# Mutating an antibody Fv against a cupin-domain protein

The target is an (S)-ureidoglycine aminohydrolase cupin domain-containing protein from Burkholderiales: MYCGVWRCEPGHWRIAFGPHEHELFTVLTGRCRVHAASGGWQEAGPGEALYLPPGFEGSFEVLEALTKTYAIVDRG

The starting binder is an antibody Fv: VH: EVKLEESGAELVRPGASVTLSCAASGYTFTDYAIHWVKQPPVGGLEWIGTLRPGYDMTAYNQNFKGRATLTADKSSSTAYMELRSLTSEDSAVYYCTRDEVNRAGGIYQNGMDYWGQGTSVTVSS VL: DIQMTQSPSSLSASLGGKVTITCQSSQDVGKFLGWYQHKPGKGPRLLIHYANILEPDIPSRFSGSGSGRDYSFSISNLEPEDTATYYCLQDFNYPWTFGAGTKLELK

In silico complex, binder last:
Amino acid sequence: MYCGVWRCEPGHWRIAFGPHEHELFTVLTGRCRVHAASGGWQEAGPGEALYLPPGFEGSFEVLEALTKTYAIVDRG
Amino acid sequence: EVKLEESGAELVRPGASVTLSCAASGYTFTDYAIHWVKQPPVGGLEWIGTLRPGYDMTAYNQNFKGRATLTADKSSSTAYMELRSLTSEDSAVYYCTRDEVNRAGGIYQNGMDYWGQGTSVTVSS
Amino acid sequence: DIQMTQSPSSLSASLGGKVTITCQSSQDVGKFLGWYQHKPGKGPRLLIHYANILEPDIPSRFSGSGSGRDYSFSISNLEPEDTATYYCLQDFNYPWTFGAGTKLELK
Repeated sequence: MYCGVWRCEPGHWRIAFGPHEHELFTVLTGRCRVHAASGGWQEAGPGEALYLPPGFEGSFEVLEALTKTYAIVDRG
Repeated sequence: EVKLEESGAELVRPGASVTLSCAASGYTFTDYAIHWVKQPPVGGLEWIGTLRPGYDMTAYNQNFKGRATLTADKSSSTAYMELRSLTSEDSAVYYCTRDEVNRAGGIYQNGMDYWGQGTSVTVSS
Repeated sequence: DIQMTQSPSSLSASLGGKVTITCQSSQDVGKFLGWYQHKPGKGPRLLIHYANILEPDIPSRFSGSGSGRDYSFSISNLEPEDTATYYCLQDFNYPWTFGAGTKLELK
């Protein structure tokens, strides 16, 4: 399990998770969207959390300079 | 030097199947997705689907779902595409190409940066 | 599926000149748009990814711009080697989709 604090300026790039990789993150400051490659998105701002399930494919968009706490599990 | 070496030209009959190969070298095979792209004799490029080696994770263009199967052999760093139930409309050049798999928090953007030379498939009676 | 409308379908231009090719997507693709050069007998070549990021070893006379649904690609100081077909590709949502292509000929 990998945990930490992550900071990033606005940007948008792809993400792809392996079949046994998970991430749960909580936004401390800023705002982001997670877009699914199949379409649609979910947004998170301060105090909000998102879960990225195994096999997730899509993109991560930082709308406002972001600080998040995260936990990543990879059981592969 | 990154290389994607595709198998040789195929001449096949309608209703048959063909398996094309794409041998990768010069990079870590499991760090990149392999995509397949069709170029018919007339018209532009059509994306067929993608495979993430090592995870056997795939996604397909609906136009090819049920007829195309993407696989890979990690020990030989080779990707494969099987096309079944061939018709004359499948006569085309087929490319394999790679695309870097990027994880959350990365700063890199990516595209299909290296391509094979293409495999010509001719379906004729 | 996201449709890509590329124009023009063909261009004829003079050496040393400039051309511009456009792509419009049927929905916002978040700048996940690449430009590819394709010459007969060879695999396509990636020139630009993420709308405006030039690939290594590609001359700076190639450029891209745009966001949302509207994207442009330009070649300045045209050279004989630029004779090719050019494609845009959205790589935002599956299925990934190409524009119909633009054939460029140099006079």

Binder residues carry HC or LC, for heavy or light chain, and unprefixed residues belong to the target. Numbering is sequential along each chain rather than following an antibody scheme. Every structure and change in binding described here is computed, not measured.

The site centers on a strand running through H12, W13, R14 and A16, with H35, A37 and a loop containing P19 nearby. R14 forms salt bridges with HC D99 and LC D91, while E57 pairs with HC R52. Each round mutates the reference, the best design so far.

## Round 1: LC G30F

LC G30, in CDR-L1, only grazes H12. Versus the reference, LC G30F is predicted to bind better, and it becomes the new reference. The ring packs on H12 and H35, probably covering surface that glycine leaves bare.

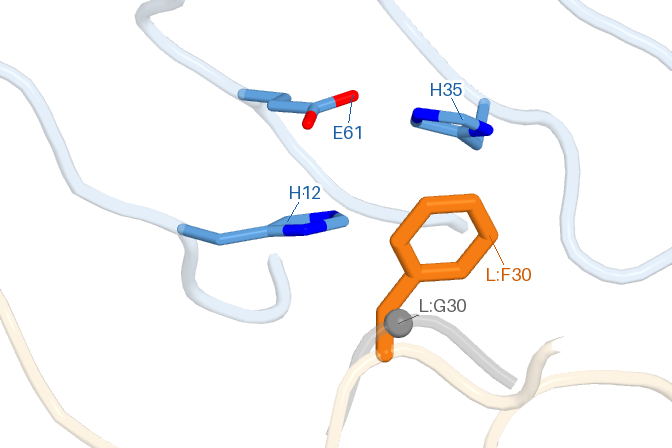
LC G30F with H12, H35 and E61, showing the old side chain in gray, the new in orange and target residues in blue. Here and below, any dashes link polar atoms that lie close in one sampled model; some don't hold up in repeat predictions, and the text doesn't count them.

## Round 2: HC Q109E + LC F30L + LC Y50F

HC Q109, in CDR-H3, hydrogen-bonds to the H12 backbone and packs on W13. LC F30 covers H12 and H35, and LC Y50, in CDR-L2, brushes H12. Together these mutations weaken predicted binding. HC E109 makes no lasting contact and LC L30 loses H35, although LC F50 packs on H12. Either loss could contribute.

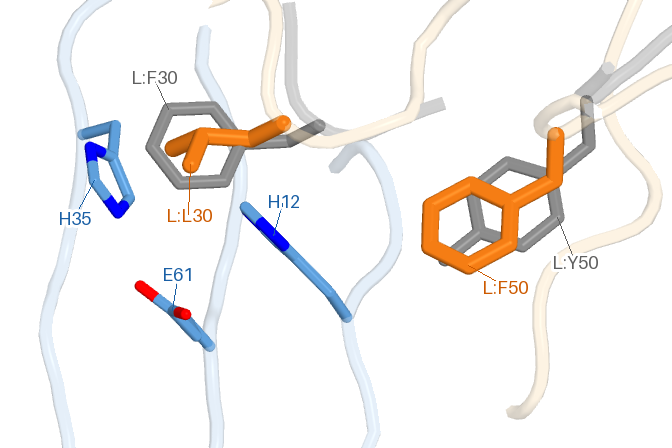
LC F30L and LC Y50F with H12, H35 and E61.

## Round 3: HC M57V

HC M57, in CDR-H2, rests on P19 and G55. It seems that valine here is unfavorable to predicted binding. It merely skims E57, and is probably too short to reach the loops that methionine touches.

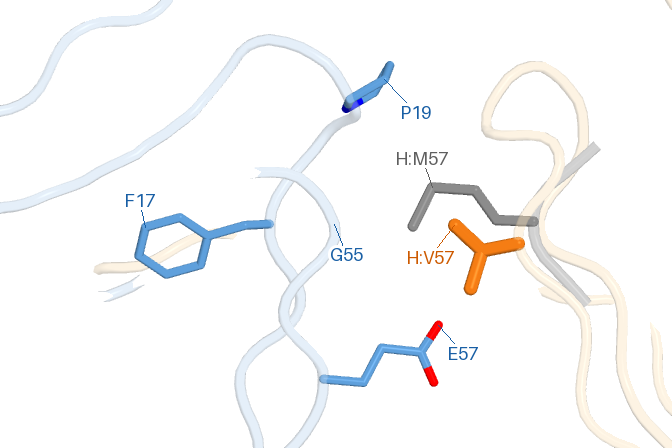
HC M57V with P19, G55 and E57.

## Round 4: LC F30L + LC F92M + LC Y94W

LC F30 and LC F92 both touch H35, the former also H12. LC Y94, beside LC F92 in CDR-L3, packs on A37 and hydrogen-bonds to its backbone and to E57. The variant shows essentially unchanged predicted binding, so the reference stays.

Leucine keeps both histidines, but the other new residues hardly engage. The pose shifts, HC R52 trades E57 for E21, and HC Y55 meets E21 and D74, which may offset the losses.

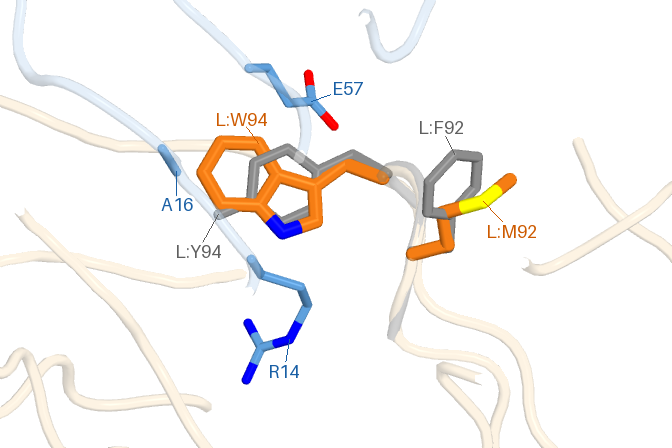
LC Y94W and LC F92M with R14, A16 and E57, the old binder overlaid on the new pose.

## Round 5: HC R52N

HC R52, in CDR-H2, salt-bridges E57 and hydrogen-bonds to the F17 backbone. The HC R52N mutant is expected to bind less tightly than the reference. Asparagine holds neither partner, presumably lacking both the reach and the charge.

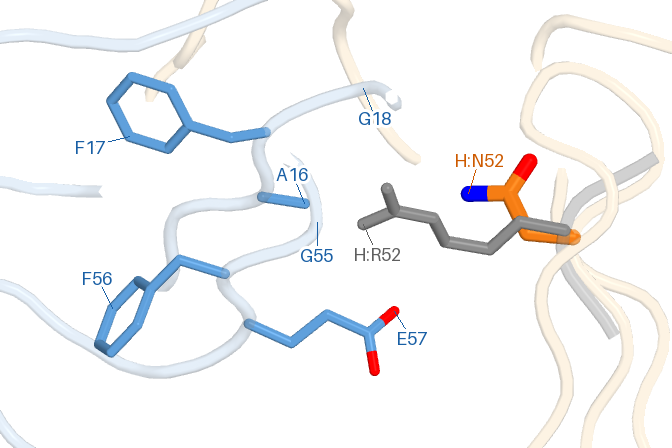
HC R52N with A16, F17 and E57.

## Round 6: LC F32R

LC F32, in CDR-L1, packs against H12, W13, R14 and S59. Versus the reference, LC F32R is predicted to bind far worse. Arginine retains only H12, adding a backbone hydrogen bond there. The lost ring packing is a likely cause, perhaps compounded by positive charge near R14.

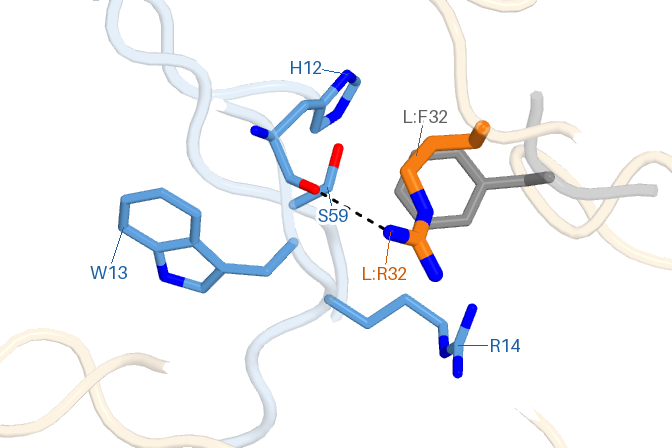
LC F32R with H12, W13, R14 and S59.

## Round 7: HC R52Y + HC Y55H + LC F30L

HC R52 holds F17 and E57, HC Y55 lies on G18 and P19, and LC F30 covers the two histidines. This combination greatly weakens predicted binding. HC H55 and LC L30 preserve their predecessors' packing, whereas HC Y52 touches only A16. Losing the arginine's polar bonds would fit round 5, though the effects are not separated here.

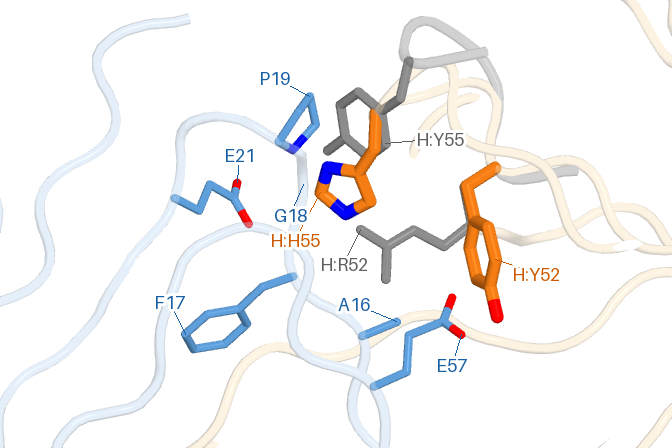
HC R52Y and HC Y55H with A16, F17, P19 and E57, the old binder overlaid on the new pose.

## Round 8: HC I107M

HC I107, in CDR-H3, packs on W13. Methionine here appears favorable to predicted binding and enters the reference. It reaches W6, W13, I15 and F60, suggesting that a flexible, unbranched chain fits this hydrophobic patch better. Neighboring HC Y108 also settles on R14 and I15, with a backbone hydrogen bond to R14.

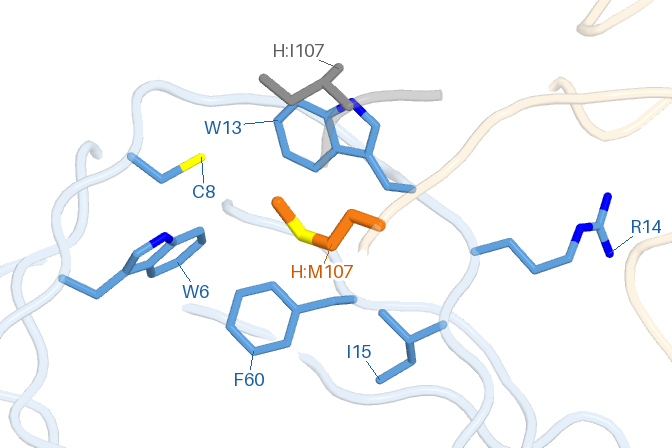
HC I107M with W6, W13, I15 and F60, the old binder overlaid on the new pose.

## Round 9: LC N93I

LC N93, in CDR-L3, lightly touches A36, A37 and G39. The LC N93I variant shows about the same predicted binding and is not kept. Isoleucine packs on G39, apparently too peripheral a contact to matter.

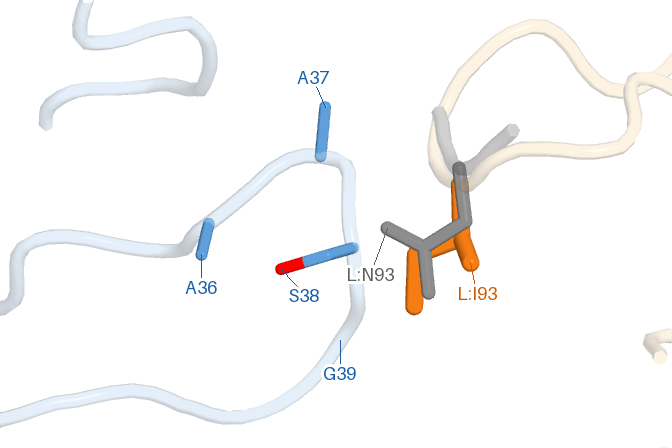
LC N93I with A36, A37 and G39.

## Round 10: HC A104R

HC A104, in CDR-H3, has no stable target contact. The HC A104R mutant is expected to bind much as the reference does, and is set aside. Arginine finds no partner in this model either, which may explain the result.

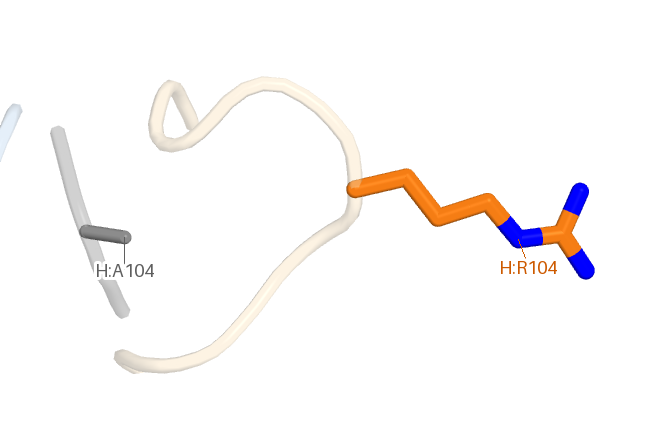
HC A104R, the old binder overlaid on the new pose, with no target residue near enough to draw.

## Round 11: HC Y108S + LC F92D + LC Y94V

HC Y108 lies along R14, I15 and A16, LC F92 touches H35, and LC Y94 holds A37 and E57. Versus the reference, this variant is predicted to bind far worse. LC D92 gains a salt bridge to R14, but serine and valine make little or no contact. The pose shifts and HC R52 loses F17 and E57. Removing three rings at once plausibly costs more than the new bridge returns.

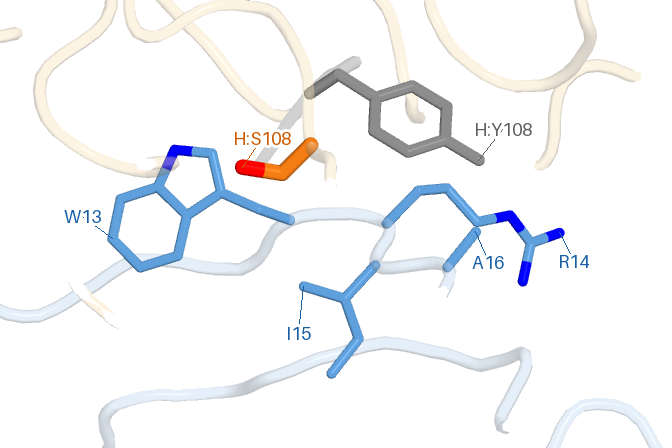
HC Y108S with W13, R14, I15 and A16.

## Round 12: LC N93Y

LC N93 sits loosely against A36, A37 and G39. Tyrosine here leaves predicted binding about as it is, and the reference stands. Like isoleucine, it packs on G39, suggesting that extra bulk gains little at this edge.

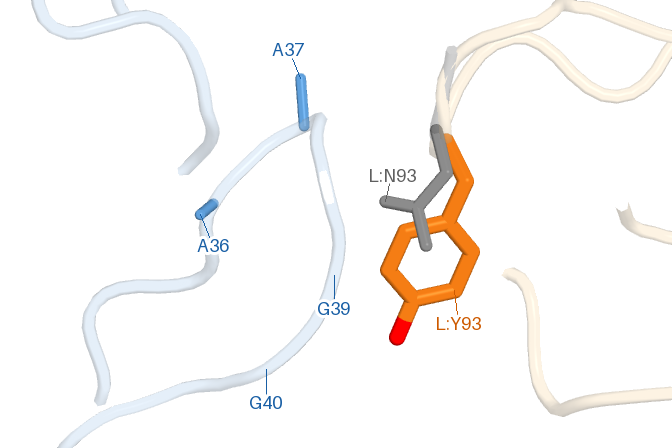
LC N93Y with A36, A37 and G39.

## Round 13: HC G105R + LC Y50T + LC D91E

HC G105 has no firm contact and LC Y50 brushes H12. LC D91, in CDR-L3, grips R14 through packing, a salt bridge and a backbone hydrogen bond. The combination appears unfavorable to predicted binding.

HC R105 reaches I72, but LC T50 loses touch, LC E91 only grazes R14, and HC Y108 lets go of R14. Glutamate may keep the charge while spoiling the geometry, though any of the three could be responsible.

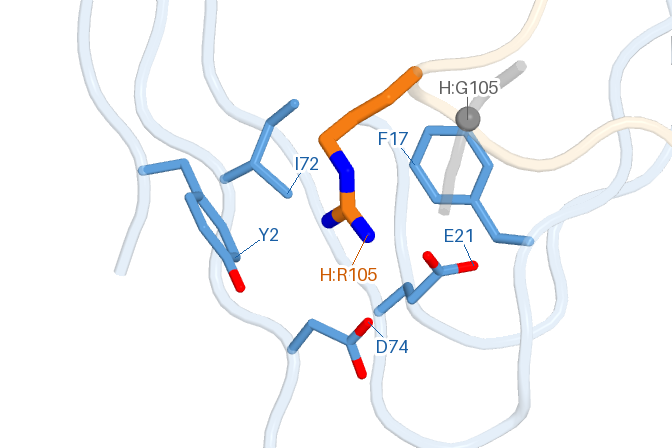
HC G105R with F17, E21, I72 and D74.

## Round 14: HC Y108H

HC Y108 packs on R14, I15 and A16 and hydrogen-bonds to the R14 backbone. The HC Y108H variant shows little change in predicted binding and is not adopted. Histidine only skims W13, so the tyrosine's contacts seem replaceable. New bonds from HC R52 to A16 and HC D99 to R14 may compensate.

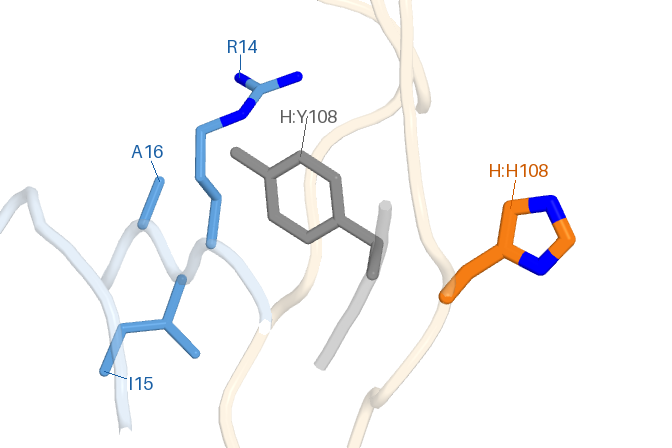
HC Y108H with R14, I15 and A16.

## Round 15: HC N102G

HC N102, in CDR-H3, just reaches A16. The HC N102G mutant is expected to bind about as well as the reference, which stays. Glycine makes no lasting contact, but there was probably little to lose.

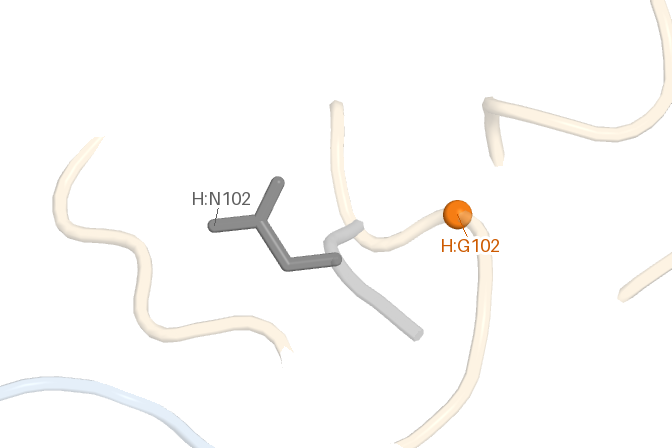
HC N102G, the old binder overlaid on the new pose, with no target residue near enough to draw.

## Round 16: HC N102K + HC A104R + HC Q109T

HC N102 grazes A16, HC A104 has no partner, and HC Q109 engages W13 and the H12 backbone. Versus the reference, this variant is predicted to bind better, and all three mutations carry forward.

HC R104 now salt-bridges D74 and both packs on and hydrogen-bonds to Y2 and E21. HC G105 adds a backbone hydrogen bond to A16, while HC K102 and HC T109 touch the target only lightly. Since HC A104R alone changed little, its companions may help the loop present arginine to this acidic patch. The gain belongs to the combination.

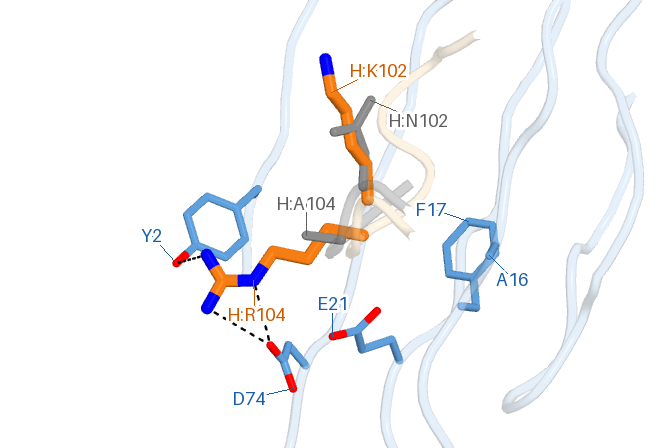
HC A104R and HC N102K with Y2, A16, E21 and D74.

## Round 17: LC F32Q

LC F32 lies across H12, W13, R14 and S59. Glutamine here sharply weakens predicted binding and is rejected. The variant has no reliable pose, so its contacts are unknown. With neutral and charged replacements both faring poorly, the ring itself probably matters.

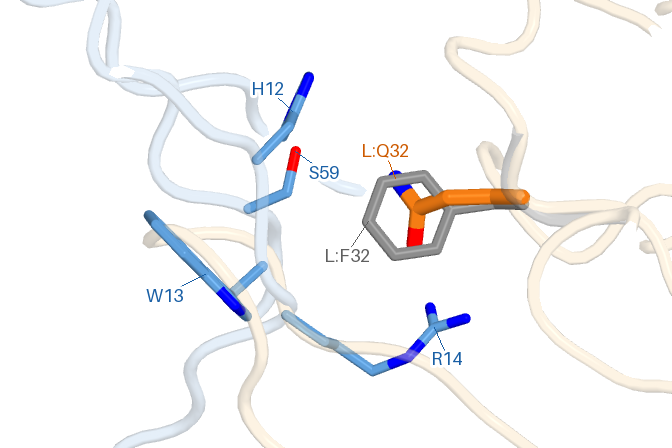
LC F32Q with H12, W13, R14 and S59, the variant overlaid on the earlier design's pose.

## The final design

The best design carries LC G30F + HC N102K + HC A104R + HC I107M + HC Q109T: VH: EVKLEESGAELVRPGASVTLSCAASGYTFTDYAIHWVKQPPVGGLEWIGTLRPGYDMTAYNQNFKGRATLTADKSSSTAYMELRSLTSEDSAVYYCTRDEVKRRGGMYTNGMDYWGQGTSVTVSS VL: DIQMTQSPSSLSASLGGKVTITCQSSQDVFKFLGWYQHKPGKGPRLLIHYANILEPDIPSRFSGSGSGRDYSFSISNLEPEDTATYYCLQDFNYPWTFGAGTKLELK

It is predicted to bind far better than the starting Fv, with a confidently modelled interface.

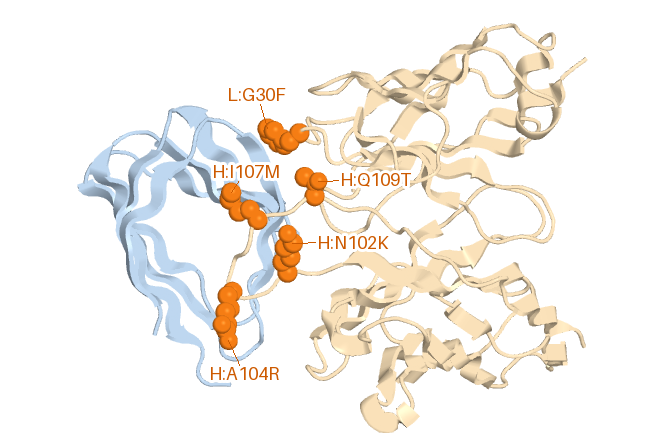
The final complex, with the target pale blue, the binder pale orange and mutated side chains as orange spheres.

## What this target wants

The predictions favor an aromatic ring at LC 32 against H12, W13 and R14, and a bulky hydrophobe at LC 30 over H12 and H35. They favor methionine's reach at HC 107, on the W6 and W13 patch, and at HC 57, on P19 and G55.

The favored charges are HC R52 facing E57, LC D91 facing R14, and HC R104 facing E21 and D74, the last supported only alongside HC K102 and HC T109. LC 93 and HC 102 tolerate the single changes tried, and HC 108 accepts histidine.

The models argue against polar replacements at LC 32, giving up arginine at HC 52, shortening HC 57, or stripping several interface rings together.